Substitutions in a nanobody directed at a DNA ligase BRCT domain

The target is the BRCT domain of DNA ligase from Endomicrobium trichonymphae.

Target sequence: QSGTQFDGKMFVLTGELKNHTREQAGKIIRSLGGKVASSVSKKTDYIVAGVNAGSKLKKAKELNVKIVDEAEFDILTGKLSLIENTKF

Starting nanobody, numbered sequentially along the chain: EVQLVESGGGLVQPGGSLTLSCAASGSTSGISAMAWYRQAPGKKRELVAGITSNGLAVYMDSVKGRFTISRDNAKNSVYLQMNSLRAEDTAVYYCAAVQRSSGGKYSATAYWGQGTLVTVSS

Here is the predicted structure of the unmutated complex.
């Protein structure tokens, strides 16, 4: 379902995600109005970081880019059902 | 284990305001993002607003400018200030949180509260 919660926001994806391919995560970001770039820059608002994220995380720190891990990404995109354990 | 307890719901007239609160208790180490979801009758549960531990907030389109999410990390609490309420905001509002486990790189647990009813009616 589309929305605009990421409208005007530039993301970079890095590392390995458990619940998404990079292509799937990119589609989610775009469906919510965001944009995905291949490299981190001063224009990057967020980096979505899986495991083994490497040099893009280092660049994100240098440029003060906000880091979002996959569990945070899933709750913020309405994909909470993808998290392995759900408790009530 | 984490328990989430919502409060602050009720009946309010259009244009009115409410503040929802959600407190996490129990073994709260590793809580990262917290969020408010809502579910109206016959609709699927949808994200209203979410906030990360470092204060990044996101909002669904229809509530931007009217609702404000905030959190108190020391209390593991999240708040939703709802202003300029409309009939379409009527729903059960659920607090949600994710907690990273100490045992695995990908391990996370999602928690839901019991929900608090917000009714906006003239």
């Amino acid at each position: 379902q589309s929305g605009t919660q990421f409208d005007g926001k530039m993301f970079v994806l890095t590392g390995e995600l458990k619940n998404h391919t990079r292509e799937q995560a990119g589609k989610i970001i775009r469906s919510l109005g965001g944009k995905v770039a291949s490299s981190v820059s001063k224009k990057t608002d967020y980096i979505v970081a899986g495991v083994n994220a490497g040099s893009k995380l280092k660049k994100a720190k240098e440029l003060n880019v906000k880091i979002v891990d996959e569990a945070e990404f899933d709750i913020l995109t309405g994909k909470l059902s993808l998290i392995e354990n759900t408790k009530f | 284990e984490v328990q989430l307890v919502e409060s602050g719901g009720g009946l309010v007239q259009p244009g009115g305001s409410l503040t929802l609160s959600c407190a996490a208790s129990g073994s709260t180490s590793g809580i990262s993002a917290m969020a408010w979801y809502r579910q109206a009758p016959g609709k699927k549960r949808e994200l209203v607003a979410g906030i990360t531990s470092n204060g990044l907030a996101v909002y669904m389109d229809s509530v931007k400018g009217r609702f404000t999410i905030s959190r108190d990390n020391a209390k593991n609490s999240v708040y939703l200030q709802m202003n300029s309420l409309r009939a379409e905001d009527t729903a059960v509002y659920y607090c949600a949180a994710v907690q990273r486990s100490s045992g695995g790189k990908y391990s996370a647990t999602a928690y839901w509260g019991q929900g608090t009813l917000v009714t906006v009616s003239s």

All structures and binding effects described here come from computation rather than measurement.

1. Compared with the starting design, p.Val98Ile is predicted to bind about equally well. This CDR3 residue keeps its contacts with target Ile75 and Ile83, and the longer side chain also reaches Leu80, while binder Thr52 loses touch with target Glu72. The extra hydrophobic contact brings no clear advantage, and valine stays.

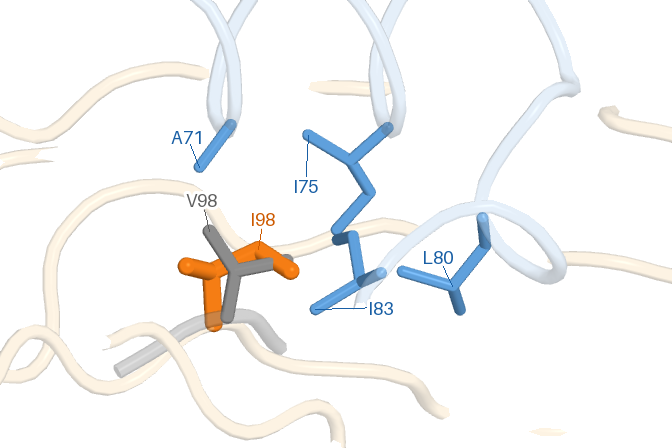
The p.Val98Ile site, with the old side chain in gray, the new one in orange, and target Ala71, Ile75, Leu80 and Ile83 in blue. Here and below, any dashes link polar atoms that lie close in one sampled model; only those that persist from model to model count as bonds in the text.

2. Taken on its own, p.Ala33Asn is predicted to disfavor binding strongly. The CDR1 alanine rests against Glu72 in a target helix, whereas the mutant cannot be placed reliably on the target. Asparagine may be too bulky here, and it is not kept.

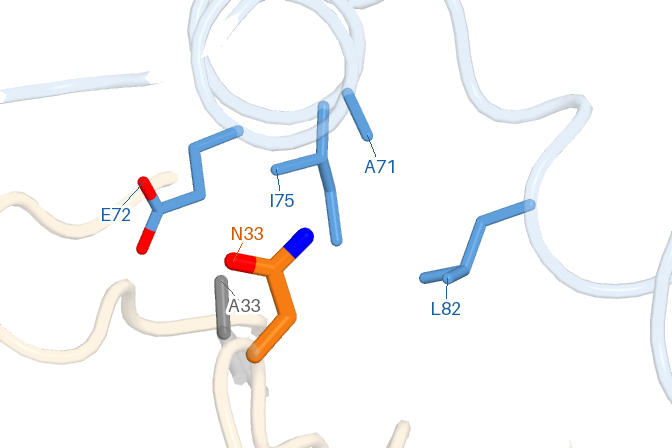
The p.Ala33Asn site with target Ala71, Glu72, Ile75 and Leu82.

3. The pair p.Tyr106Phe + p.Ala110Thr amounts to a loss for predicted binding. In CDR3, Phe106 adds target Glu16 and Leu17 to the tyrosine's contacts with Lys18 and Val51. Thr110, however, only grazes the target and lacks alanine's backbone hydrogen bonds to Asn85 and Lys87 there. Disturbed strand pairing is a plausible cause, though neither substitution is isolated. The pair is dropped.

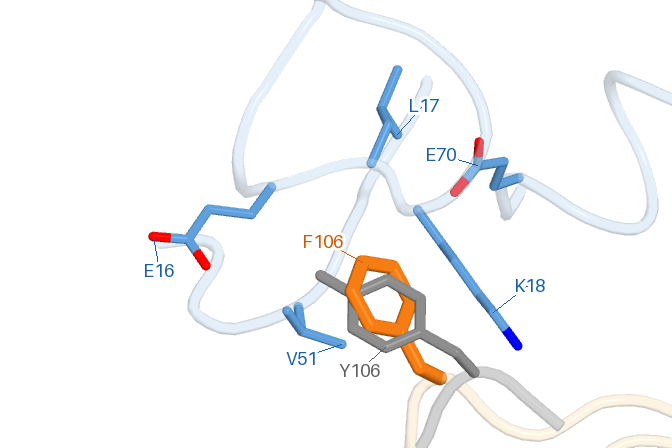
The p.Tyr106Phe site with target Glu16, Leu17, Lys18 and Val51.

4. Against the best design so far, the computed binding of p.Thr109Val + p.Ala110Val is roughly equivalent. Binder Val109 lies against target Asn85 and Lys87 as threonine did. Val110 keeps the backbone hydrogen bonds but loses contact with target Leu80 and Thr86. Modest extra bulk seems tolerable while the pairing survives. The starting design stands.

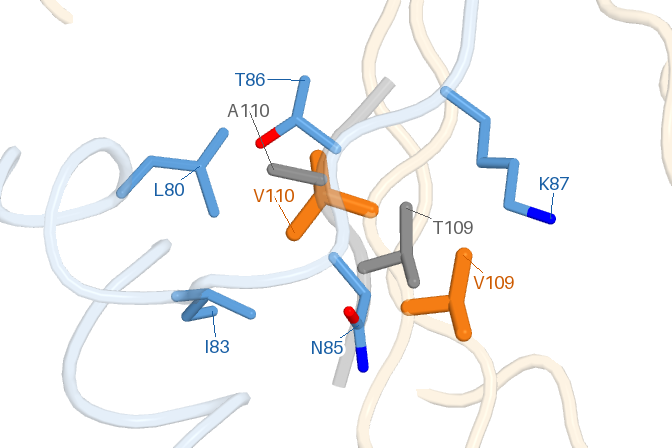
The p.Thr109Val + p.Ala110Val sites with target Leu80, Ile83, Asn85, Thr86 and Lys87.

5. By itself, p.Gly50Arg appears to disfavor modelled binding severely. The CDR2 glycine just brushes target Leu76, and with arginine no dependable complex emerges. A long, charged side chain probably cannot fit beside this hydrophobic helix residue. Glycine stays.

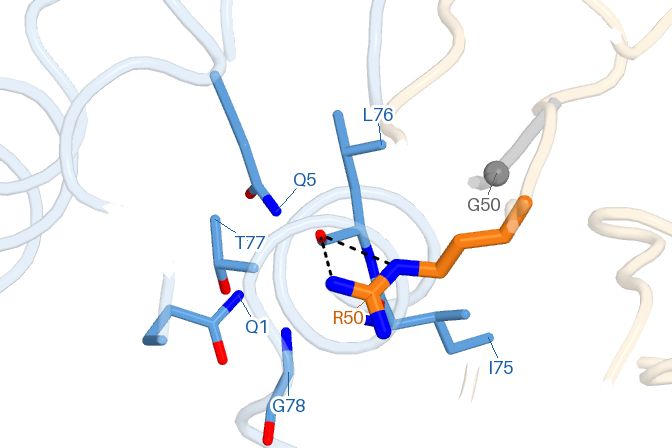
The p.Gly50Arg site with target Ile75, Leu76, Thr77 and Gly78.

6. The combination p.Ser32Tyr + p.Gly50Glu reads as a large loss for predicted binding. CDR1 Ser32 originally touches target Glu72, and binder Gly50 lies near target Leu76, but the mutant's placement is uncertain and it is discarded. Crowding at position 50 would account for the results with either charge, although the tyrosine may also contribute.

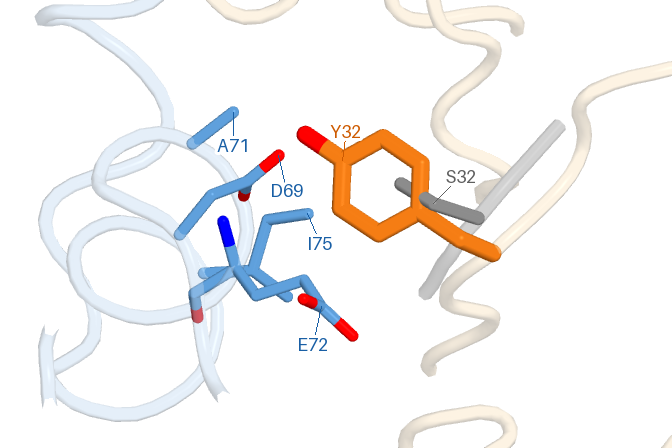
The p.Ser32Tyr site with target Asp69, Ala71, Glu72 and Ile75.

7. Set against the best design so far, p.Thr52Asn + p.Tyr106Phe is predicted to bind better. In CDR2, Asn52 keeps threonine's contact with target Glu72 and adds Leu76, while binder Phe106 again reaches target Glu16 and Leu17. Binder Asn54 gains packing and a backbone hydrogen bond with target Lys66, and framework Leu47 meets target Thr77. Credit cannot be divided, and both substitutions are carried forward.

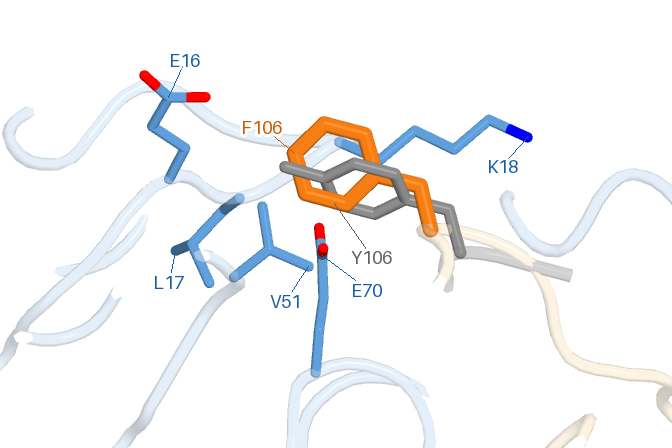
The p.Tyr106Phe site with target Glu16, Leu17, Lys18 and Val51.

8. Taken alone, p.Ala110Asn is expected to disfavor binding. Of alanine's contacts, asparagine keeps only target Leu80, giving up the backbone hydrogen bonds to Asn85 and Lys87. Framework Trp112 also loses its backbone bond to target Lys87, suggesting that the polar side chain loosens the paired strands. Alanine stays.

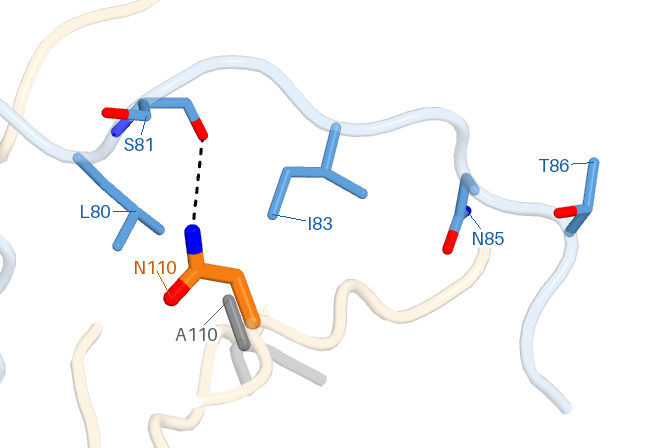
The p.Ala110Asn site with target Leu80, Ile83, Asn85 and Thr86.

9. The substitution p.Asn54Phe is a gain for predicted binding. This CDR2 position trades hydrogen bonds with target Lys66 and Ile67 for packing against Tyr46, Lys66 and Val68. An aromatic ring probably suits the nonpolar surface of these strand residues better than an amide does. Binder Asn52 also gains a hydrogen bond to target Glu72. Phe54 is carried forward.

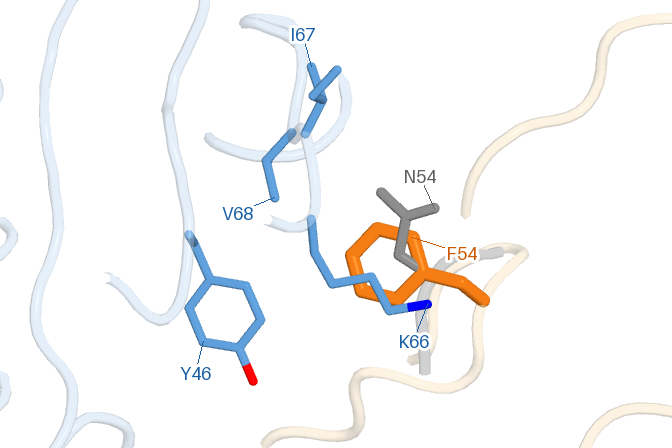
The p.Asn54Phe site with target Tyr46, Lys66, Ile67 and Val68.

10. When p.Ala110Asn is assessed against the design carrying Phe54, its computed binding is far worse. Contact with target Ile83 and backbone pairing with Asn85 and Lys87 disappear again, as does the hydrogen bond from binder Asn52 to target Glu72. New contacts from framework Arg45 and Trp112 to target Leu82 apparently cannot compensate, and the mutant is dropped.

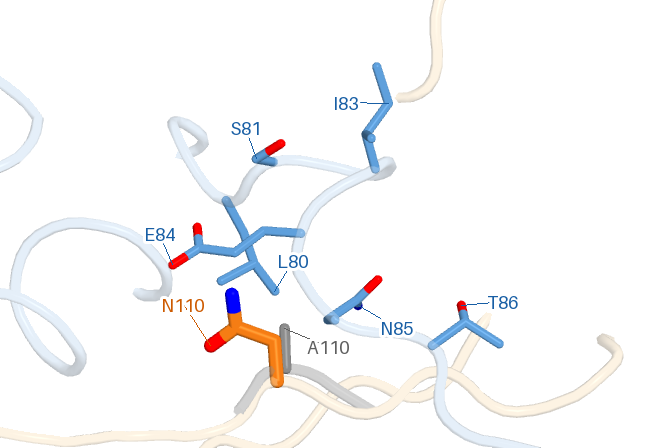
The p.Ala110Asn site with target Leu80, Ile83, Glu84 and Asn85.

11. Taken together, p.Lys105Arg + p.Ala110Asn appear to disfavor modelled binding strongly. In CDR3, Arg105 reaches target Asp69, where lysine had no lasting partner, but binder Asn110 again lacks the backbone pairing. Since p.Ala110Asn alone is similarly costly, it is the likely cause. The pair is not kept.

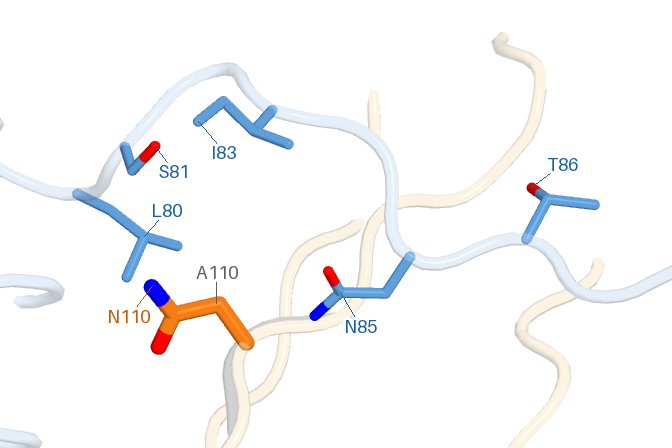
The p.Ala110Asn site with target Leu80, Ser81, Ile83 and Asn85.

12. The substitution p.Asn52Leu amounts to a large loss for predicted binding. Leucine lies against target Glu72 and Leu76, but its side chain cannot donate asparagine's hydrogen bond to the glutamate. Binder Phe54 also loses target Val68, and framework Leu47 loses target Thr77 and Gly78. Position 52 seems to need polarity, and asparagine stays.

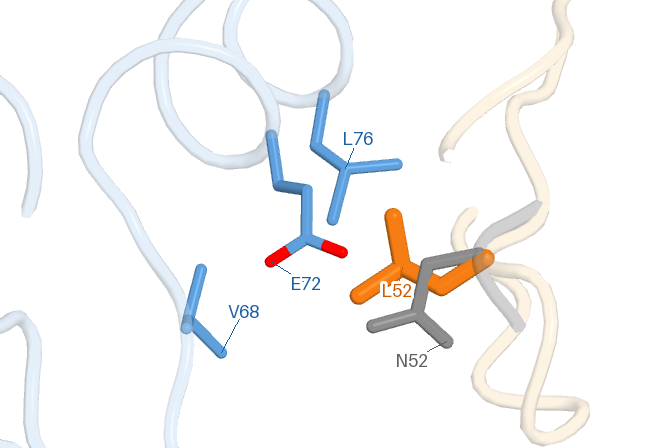
The p.Asn52Leu site with target Val68, Glu72 and Leu76.

13. Compared with the best design so far, p.Ala33Gly is predicted to bind worse. Alanine's packing against target Glu72 gives way to glancing contact with Glu72 and Ile75, although binder Ser53 gains hydrogen bonds to that glutamate. The missing methyl group or a more flexible backbone may outweigh them. Alanine is retained.

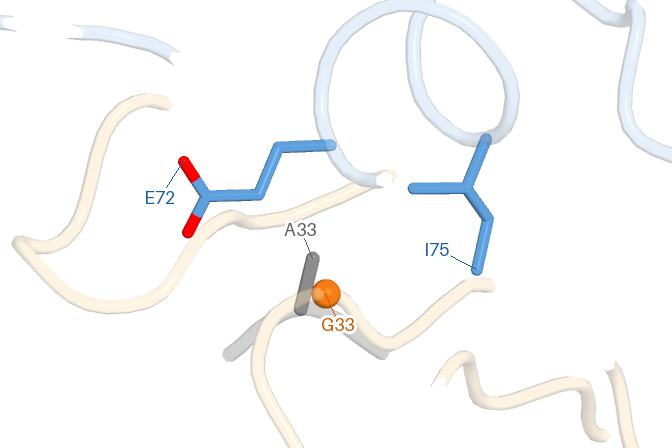
The p.Ala33Gly site with target Glu72 and Ile75.

14. On its own, p.Ser107Asp appears neutral for computed binding. Neither side chain at this CDR3 position engages the target consistently, which probably explains the indifference to charge. Binder Phe106 picks up target Lys18 without evident benefit, and serine stays.

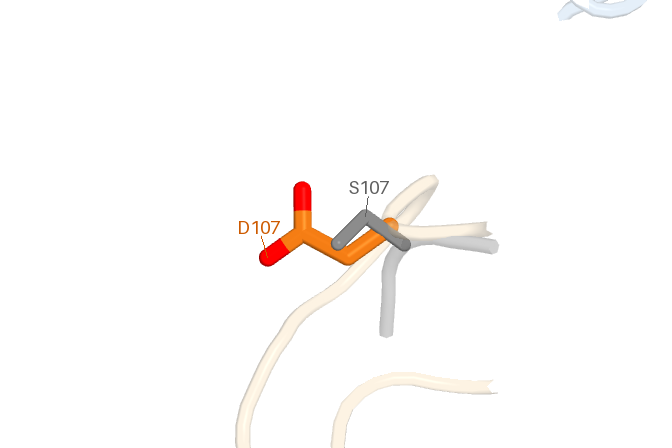
The p.Ser107Asp site, with no target residue near enough to draw.

15. The pair p.Ala57Ile + p.Lys105Arg reads as a gain for predicted binding. CDR2 position 57 has no persistent target contact before or after. Binder Arg105, unlike lysine, meets target Asp69, where its reach and positive charge may help. Binder Phe106 gains target Gly50, while binder Ala33 loses target Glu72. An indirect effect of the isoleucine cannot be excluded, and both substitutions are carried forward.

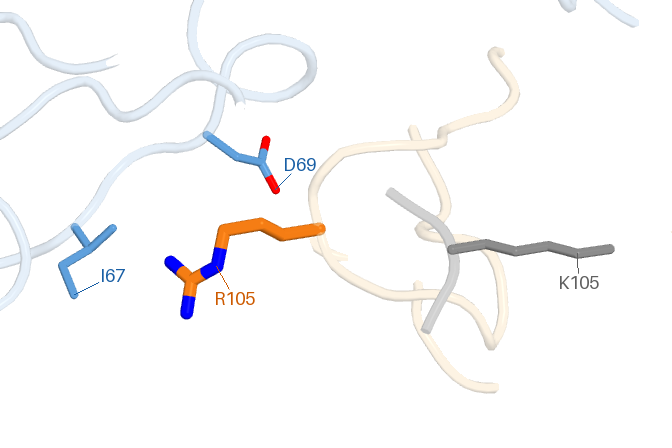
The p.Lys105Arg site with target Ile67 and Asp69, the old binder superimposed on the new pose.

16. Against the best design so far, the modelled binding of p.Phe54Asp + p.Ala110Val is far worse. Binder Asp54 holds target Lys66 but loses Tyr46 and Val68, and binder Arg105 leaves target Asp69. Val110 preserves alanine's contacts and is tolerated in mutant 4, so loss of the aromatic ring is the likelier cause. Neither substitution is kept.

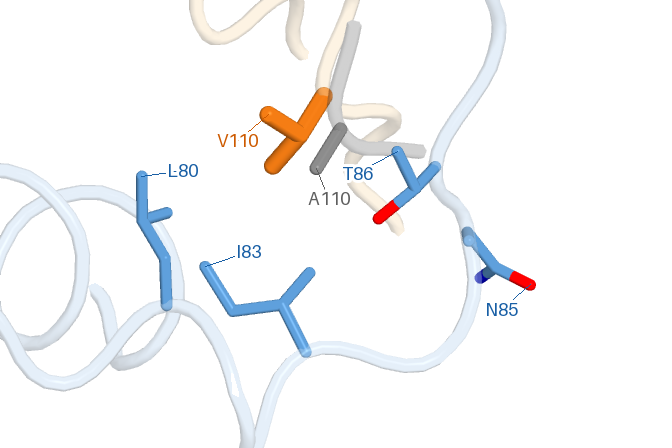
The p.Ala110Val site with target Leu80, Ile83, Asn85 and Thr86.

17. Together, p.Ala35Tyr + p.Phe106His are predicted to disfavor binding strongly. Beforehand, CDR1 Ala35 sits against target Ile75, and binder Phe106 against target Gly50 and Val51. The mutant yields no trustworthy arrangement, so its contacts cannot explain the result. Tyrosine may crowd the target helix, but histidine could share the blame. The pair is discarded.

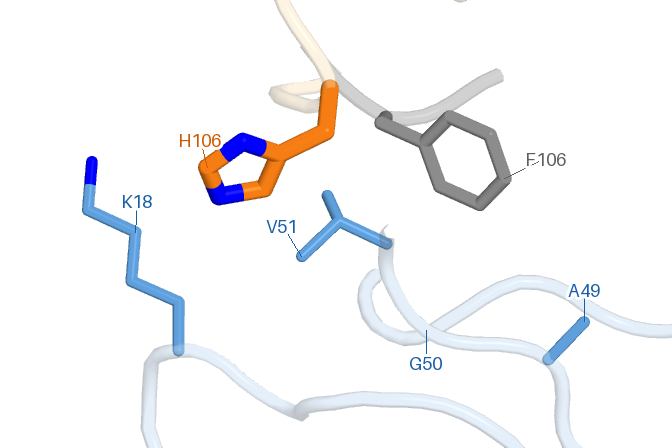
The p.Phe106His site with target Lys18, Ala49, Gly50 and Val51.

The best design overall is mutant 15, which carries p.Thr52Asn + p.Asn54Phe + p.Ala57Ile + p.Lys105Arg + p.Tyr106Phe. It is predicted to bind far better than the starting design, with a confidently modelled interface.

Final sequence: EVQLVESGGGLVQPGGSLTLSCAASGSTSGISAMAWYRQAPGKKRELVAGINSFGLIVYMDSVKGRFTISRDNAKNSVYLQMNSLRAEDTAVYYCAAVQRSSGGRFSATAYWGQGTLVTVSS

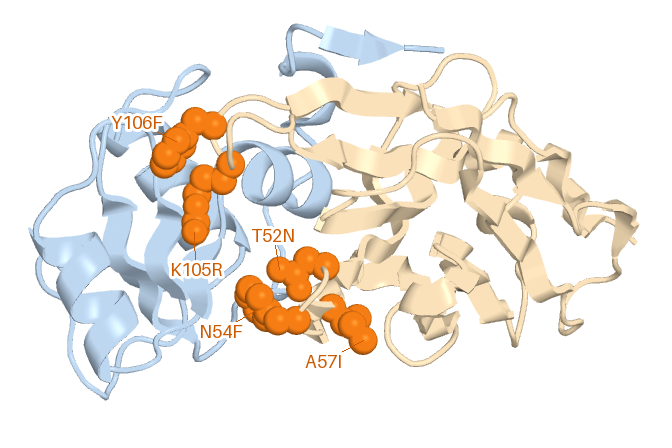
The whole final complex, with the target in pale blue, the binder in pale orange, and side chains that differ from the start as orange spheres.

The predictions favor a binder that fits closely over the target's helical surface at Glu72, Ile75 and Leu76 and pairs its backbone with the target strand at Asn85 and Lys87. The close fit appears to call for small residues at binder positions 33 and 50, and perhaps 35, with framework Tyr37 and Leu47 packing alongside. The pairing runs through binder Ala110 and Trp112, and a small nonpolar side chain suits position 110.

Around this core, they favor a hydrogen-bonding side chain at binder position 52 for target Glu72, and an aromatic ring at 54 for target Tyr46 and Val68. Binder Ile57, Arg105 and Phe106 belong to favorable pairs, but their separate merits are unresolved. The choices to avoid in the binder are asparagine or glycine at 33, large charged residues at 50, leucine at 52 and asparagine at 110, and probably also aspartate at 54 and threonine at 110.